Researcher: The target is the ATP synthase epsilon chain from Actinomyces.

Target sequence: MALRIEVVSPAGHVWDGQASQVRVPLIDGEMGILPGRQSLLALVGDGRLHVEALDGRMVTIGVKGGFCSVDQDVITIAADEARREAPGGAHQGAEG

Starting binder sequence: PSEDEDEELKKLIKTLIRNFRRLVKKFLAKKGADDEEYEELLKKIEKIIEEAMEVKDDPEEAFKILMEAMKEIIKLLQ

Structure prediction before any mutation:
């Protein structure tokens, strides 16, 4: 089974994809989310969202406040500010 | 910047509201909240959504208002 994660902010859509694991920087500390997680609503602090994508890539997104919801393996991160930390988004010279 | 980007953001806001309402309802049912607690929280949510929708020519600002309200609701559920 896999997670689906969507990251949004008031500036728009930030990132989405399928993942085997997501680590979320909650105000209480980092939480790891795996498929089958019970429903959750929690506050997001300042930190880095780590997404272990199904394709084997590790995606890192800086977030600064907001909230996280988990429901039936769908994770929504609504962040006050969010910034993908990979250079040039997902595009590299190895595109193809 | 265009009308298309504003329309995309408005769609994102509507989806966020719909999903948040559904999840709060689910969370309260799971916690065993009675009908009266549920009704009062729904009224708070609807009032906050109305306030956010008053900012119709600035969907980014509407989103910010909505997020602050949603965070307050999450604090109440904790």
């Amino acid at each position: 089974m896999a997670l689906r994660i969507e990251v949004v902010s008031p500036a728009g859509h930030v990132w989405d994809g399928q993942a085997s694991q997501v680590r979320v920087p909650l105000i209480d500390g980092e939480m790891g989310i795996l498929p089958g997680r019970q429903s959750l609503l929690a506050l997001v602090g300042d930190g880095r969202l780590h997404v272990e994508a199904l394709d084997g890539r590790m995606v890192t997104i800086g977030v600064k406040g907001g909230f996280c919801s988990v429901d039936q393996d769908v994770i929504t991160i609504a962040a006050d500010e969010a910034r993908r930390e990979a250079p040039g988004g997902a595009h590299q010279g190895a595109e193809g | 910047p265009s009308e298309d980007e504003d329309e995309e953001l408005k769609k994102l806001i509507k989806t966020l509201i719909r999903n948040f309402r559904r999840l709060v309802k689910k969370f309260l049912a799971k916690k065993g909240a009675d009908d009266e607690e549920y009704e009062e929280l729904l009224k708070k949510i609807e009032k906050i959504i109305e306030e956010a929708m008053e900012v119709k020519d600035d969907p980014e600002e509407a989103f910010k208002i909505l997020m602050e309200a949603m965070k307050e609701i999450i604090k109440l559920l904790q």

All structures and binding effects discussed here are computed predictions, not measurements. What does F20G in the binder do?

Modeller: It is predicted to weaken binding. F20, on helix 1, rests its ring against the target's L41. Glycine has no side chain and keeps no lasting contact, so the likely cost is lost hydrophobic packing, perhaps along with a less stable helix. The starting design stays.

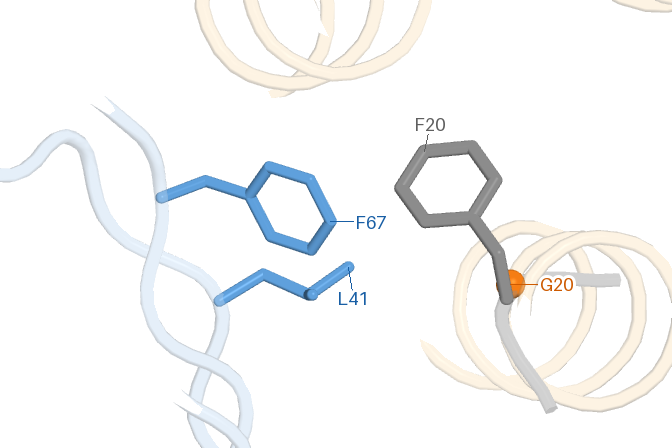
F20G beside target L41 and F67, with the old side chain gray, the new one orange and target residues blue. These views use one predicted model apiece and draw its polar contacts as dashes; the text follows the consensus of the predictions, so the two can differ.

Researcher: And E68D, on helix 3?

Modeller: Predicted binding is essentially unchanged. Binder E68 lies near the target's D80, which is also negative, and the shorter aspartate leaves that pairing of like charges in place. Binder L12 picks up a contact with target G12, without evident benefit. E68D is not kept.

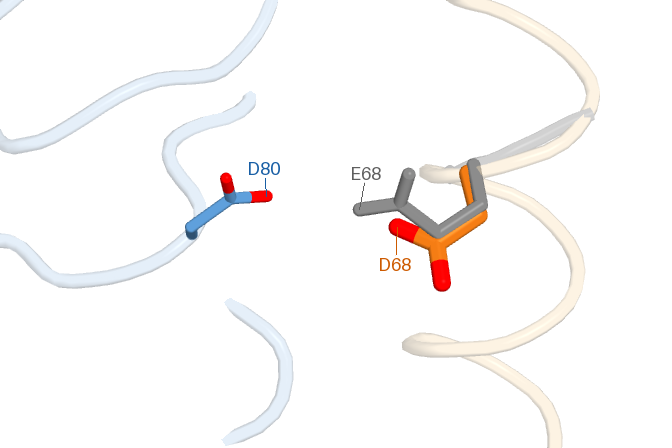
E68D shown with target D80.

Researcher: What about V24E+K30L, both on helix 1?

Modeller: The calculation disfavors the pair, so it is dropped. Binder V24 only grazes target L41, as binder K30 does target Q38, and neither replacement holds a contact. Elsewhere, binder N19 gains a hydrogen bond to target S69 and binder M67 meets target F67, but binder F20 comes off target L41. That loss may matter most, though neither substitution can be blamed individually.

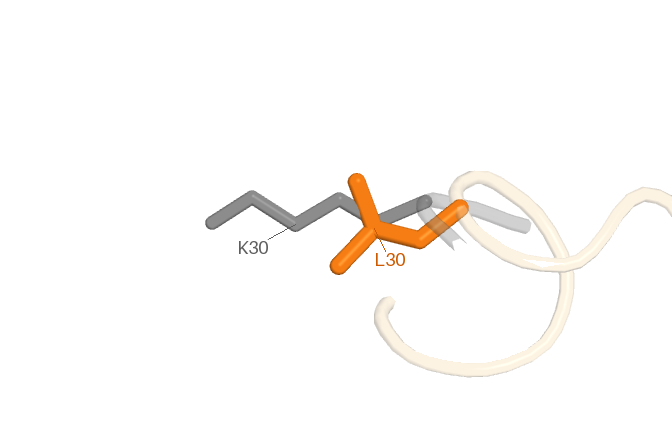
K30L, with the old binder superimposed on the new pose and no target residue near enough to draw.

Researcher: How does V24W+M67K fare?

Modeller: It is predicted to destabilize the complex severely and is discarded. The binder can no longer be placed reliably, so there are no new contacts to read. Originally M67, on helix 3, lies against target P10, A78, A79 and D80. Burying a charge on that largely nonpolar patch could be costly, or tryptophan could crowd the edge near target L41.

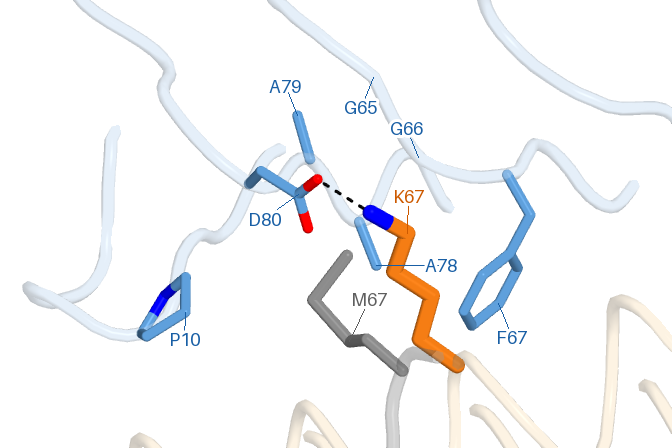
M67K among target P10, G65, G66, F67, A78, A79 and D80.

Researcher: And M67L alone?

Modeller: The modelled interaction gets stronger. Leucine keeps the contacts with target A78 and D80, gives up P10 and A79, and reaches the target's F67. Binder L9 also settles against target P10. A branched, less flexible hydrophobic side chain plausibly fits well beside the aromatic ring. M67L is carried forward in the best design so far.

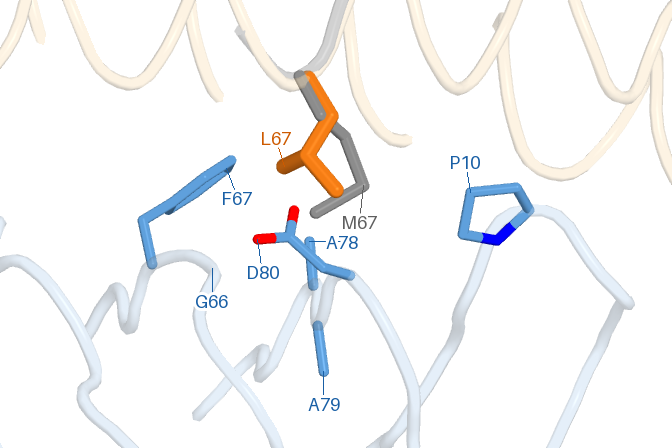
M67L among target P10, G66, F67, A78, A79 and D80.

Researcher: What happens when L9M+L66M is added?

Modeller: Predicted binding stays about the same. On helix 1, position 9 shifts from target P10 to G12, while position 66, on helix 3, has no persistent contact with either side chain. Binder L12 loses target H13, and binder L16 loses target F67 and A78. The contacts don't explain why those losses are tolerated. Neither substitution is retained.

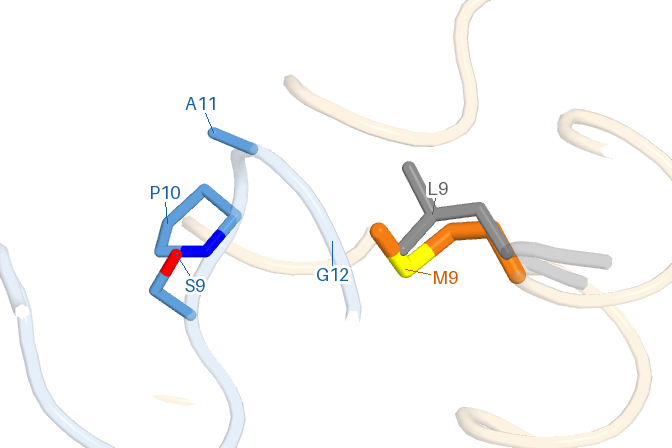
L9M alongside target S9, P10, A11 and G12.

Researcher: What about F63M+I74W, on helix 3?

Modeller: Predicted binding is greatly reduced. Binder F63 spans target V8, S9 and P10, whereas methionine reaches only P10. Tryptophan keeps isoleucine's contacts with target L41, A42, L43 and F67, adding target I27 and a hydrogen bond to the L41 backbone. Yet binder L16 and L67 both lose target F67, and L67 also loses target D80. The bulky indole may push the surfaces apart, but its effect can't be separated from losing the ring at 63. Both are dropped.

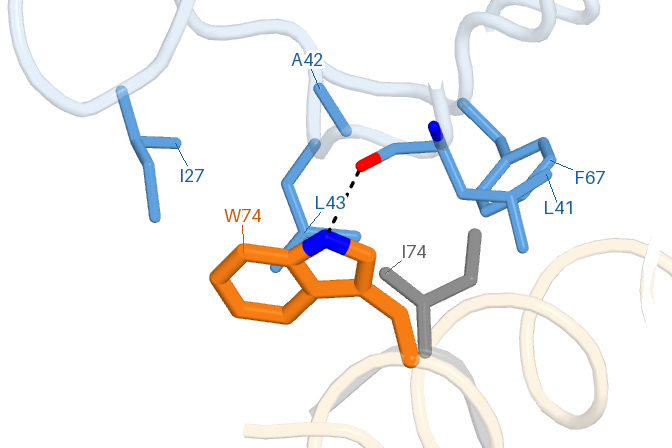
I74W with target I27, L41, A42, L43 and F67.

Researcher: How does M70G compare with the best design so far?

Modeller: The modelled interaction gets weaker. M70, on helix 3, presses against target F67, which glycine hardly reaches. Removing the side chain probably leaves that ring less covered, and glycine may loosen the helix. The hydrogen bond from binder K26 to target S39 also disappears. M70 stays.

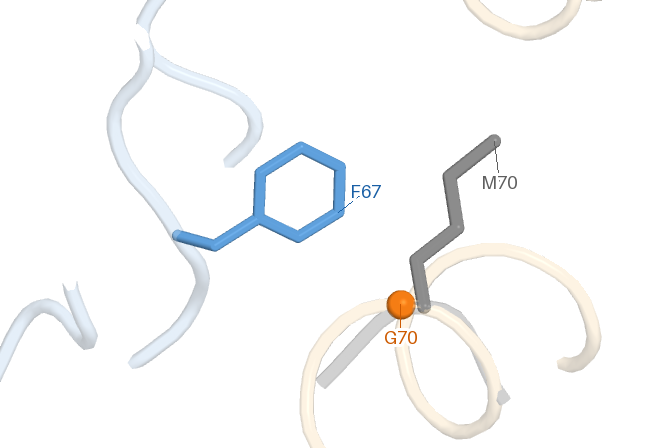
M70G next to target F67.

Researcher: And the charge reversal E36K?

Modeller: The calculation shows no real preference. This position is on helix 2, and neither glutamate nor lysine engages the target, which probably explains why the charge matters so little. It is not carried forward.

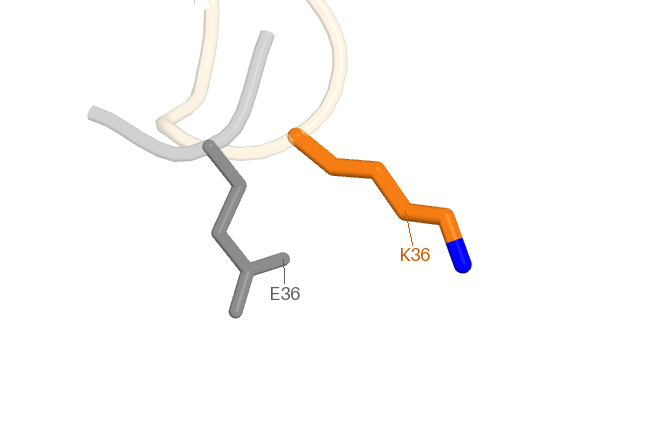
E36K, with no target residue close enough to show.

Researcher: What does L12I+F63Y do?

Modeller: It leaves predicted binding about where it was. On helix 1, isoleucine touches target V8, G12 and H13 just as leucine does. Tyrosine stays against target S9 and P10 and forms hydrogen bonds to the backbone of target V8 and A79. Binder E8 gains packing and a backbone hydrogen bond with target H13, while binder L16 moves from target F67 to V8. The new hydrogen bonds may only repay the cost of taking polar groups out of water. The pair is not kept.

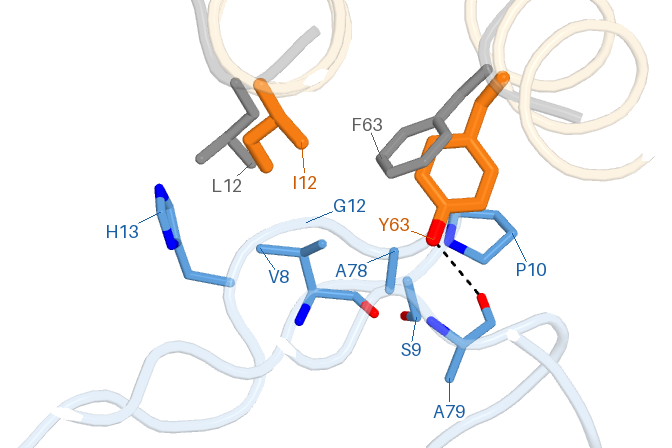
F63Y and L12I with target V8, S9, P10, G12, H13, A78 and A79.

Researcher: How about L16N, on helix 1?

Modeller: That is predicted to destabilize the complex. Leucine sits against target F67 and A78, while asparagine only brushes those residues and target V8 and T76. A small polar amide seems a poor match for this mostly hydrophobic strand surface, so L16 remains.

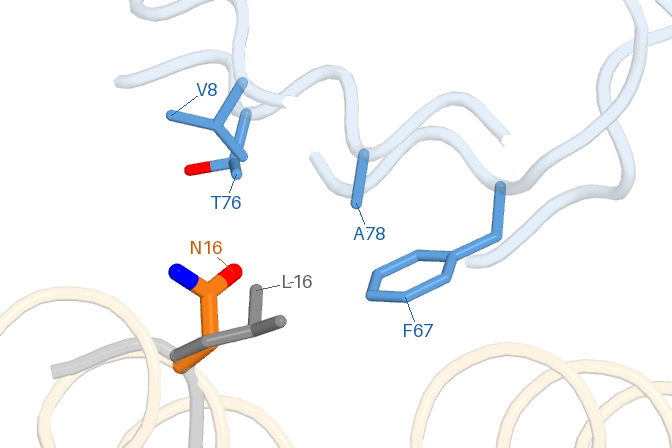
L16N facing target V8, F67, T76 and A78.

Researcher: What is the outcome for F27L+K64R?

Modeller: Predicted binding is improved. On helix 1, leucine keeps phenylalanine's contacts with target S39 and L40 and adds L41. On helix 3, arginine lies against target P10 as lysine did. The gain comes despite losing the salt bridge from binder R22 to target D71 and the hydrogen bond from binder K26 to target S39. Closer packing around L41 is a plausible reason, but neither substitution is tested alone. Both join M67L in the best design so far.

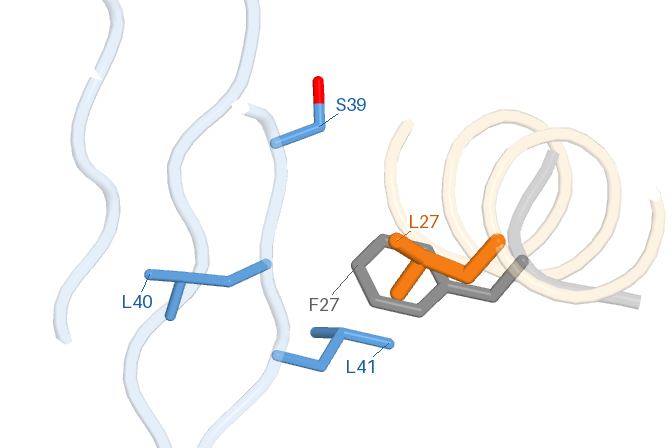
F27L beside target S39, L40 and L41.

Researcher: And I74L+Q78R on that background?

Modeller: The calculation strongly disfavors it. Leucine at 74 keeps target L41, L43 and F67 but loses A42. Binder Q78, in the terminal loop, only skims target L41, whereas arginine reaches target I27 and forms a salt bridge with target D28. Although binder L67 gains target A79, binder L27 loses target S39 and L40, and binder K75 loses target L43. Isoleucine's shape may matter, or arginine may pull this end of the binder out of position. Neither is kept.

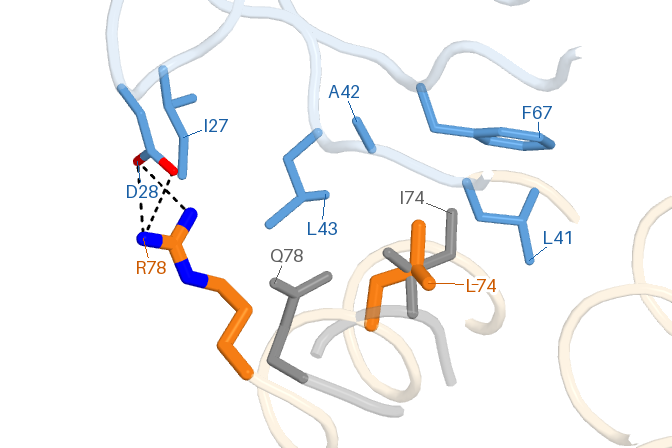
I74L and Q78R with target I27, D28, L41, A42, L43 and F67.

Researcher: What does L12F do?

Modeller: It is predicted to weaken binding. Leucine contacts target V8 and H13, while phenylalanine keeps V8 and trades H13 for target E6. Target A78 gains a contact with binder F63 but loses the one with binder L16. Since isoleucine was tolerated here in a paired design, the ring may simply be too large or too flat for this spot. L12 stays.

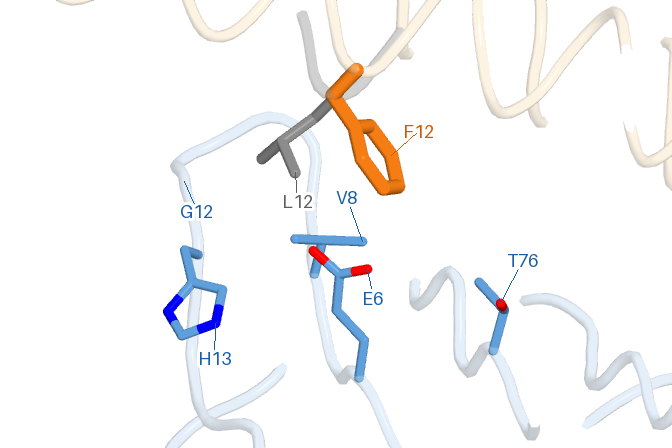
L12F among target E6, V8, G12, H13 and T76.

Researcher: And D4E, early in helix 1?

Modeller: The modelled interaction is about as strong as before. The side chain lengthens but keeps its charge, and neither version makes a lasting contact with the target. D4 is retained.

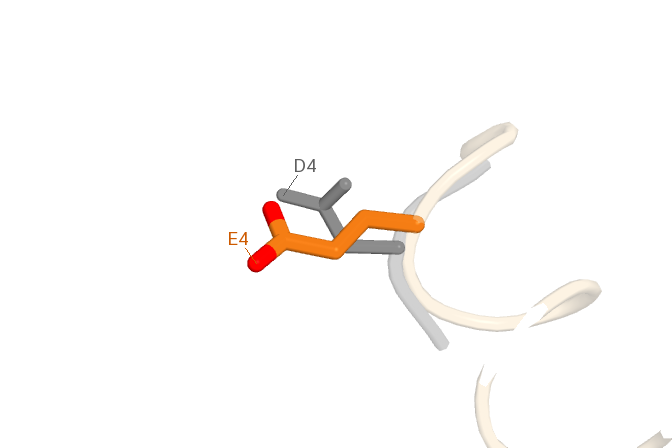
D4E, with no target residue within drawing distance.

Researcher: How does Q78N fare?

Modeller: Predicted binding is effectively unchanged. Asparagine, like glutamine, makes only glancing contact with target L41, so shortening this terminal amide appears to matter little. Binder K26 regains its hydrogen bond to target S39 without a clear benefit. The substitution is not adopted.

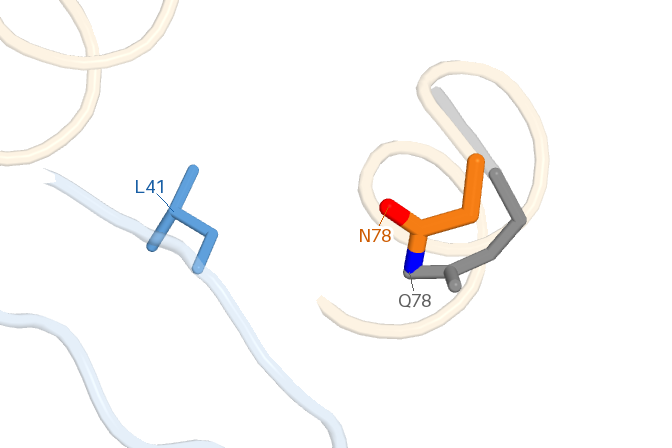
Q78N near target L41.

Researcher: What about E46D?

Modeller: It is neither favored nor disfavored by the calculation. One acidic residue replaces another on helix 2, with no sustained target contact before or after. The best design so far stands.

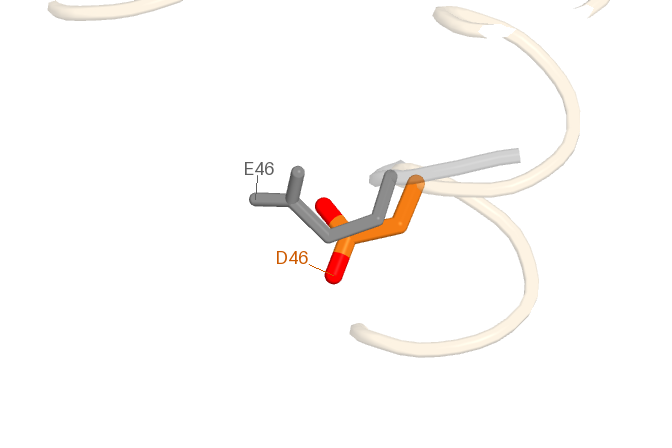
E46D, with no target residue near enough to appear.

Researcher: Which design is best overall?

Modeller: The one carrying F27L+K64R+M67L, which is predicted to bind far more strongly than the starting design and has a confidently modelled interface.

Final binder sequence: PSEDEDEELKKLIKTLIRNFRRLVKKLLAKKGADDEEYEELLKKIEKIIEEAMEVKDDPEEAFRILLEAMKEIIKLLQ

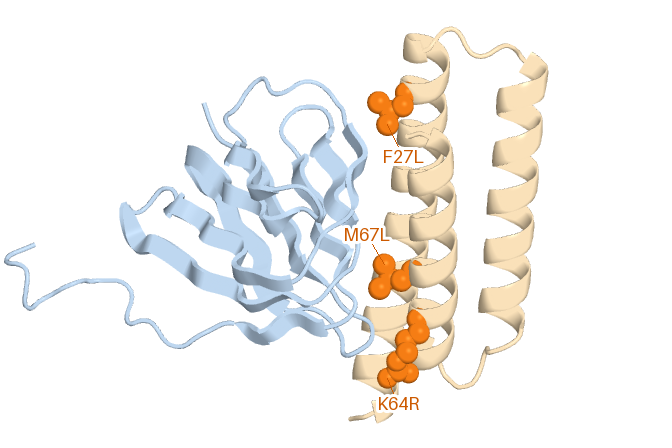
The whole final complex, with the target pale blue, the binder pale orange and the side chains changed by F27L+K64R+M67L as orange spheres.

Researcher: So what does this target want from a binder?

Modeller: The predictions favor hydrophobic side chains from helices 1 and 3 covering the target's strands around L41, L43, F67 and A78. On the binder, that means leucine at 16, 23, 27 and 67, phenylalanine at 20, methionine at 70 and isoleucine at 74. Along the target's stretch from V8 to H13, they favor a medium-sized aliphatic residue at binder position 12 and appear to prefer an aromatic ring at 63, with binder L9, E60 and R64 also meeting target P10.

Around that core, binder K26 and K71 form modelled salt bridges with target D71 and D80, and binder K75 lies against target L43. These lysines, like L23 and E60, are never varied, so their support comes from the structure alone.

The predictions argue against glycine at binder position 20 or 70, a polar amide at 16 and an aromatic ring at 12. Lysine at 67 and replacements at 24 or 74 also call for caution, though they occur only in paired substitutions. Changes away from the interface make little difference, and designs that add a hydrogen bond or salt bridge while giving up hydrophobic packing show no predicted gain.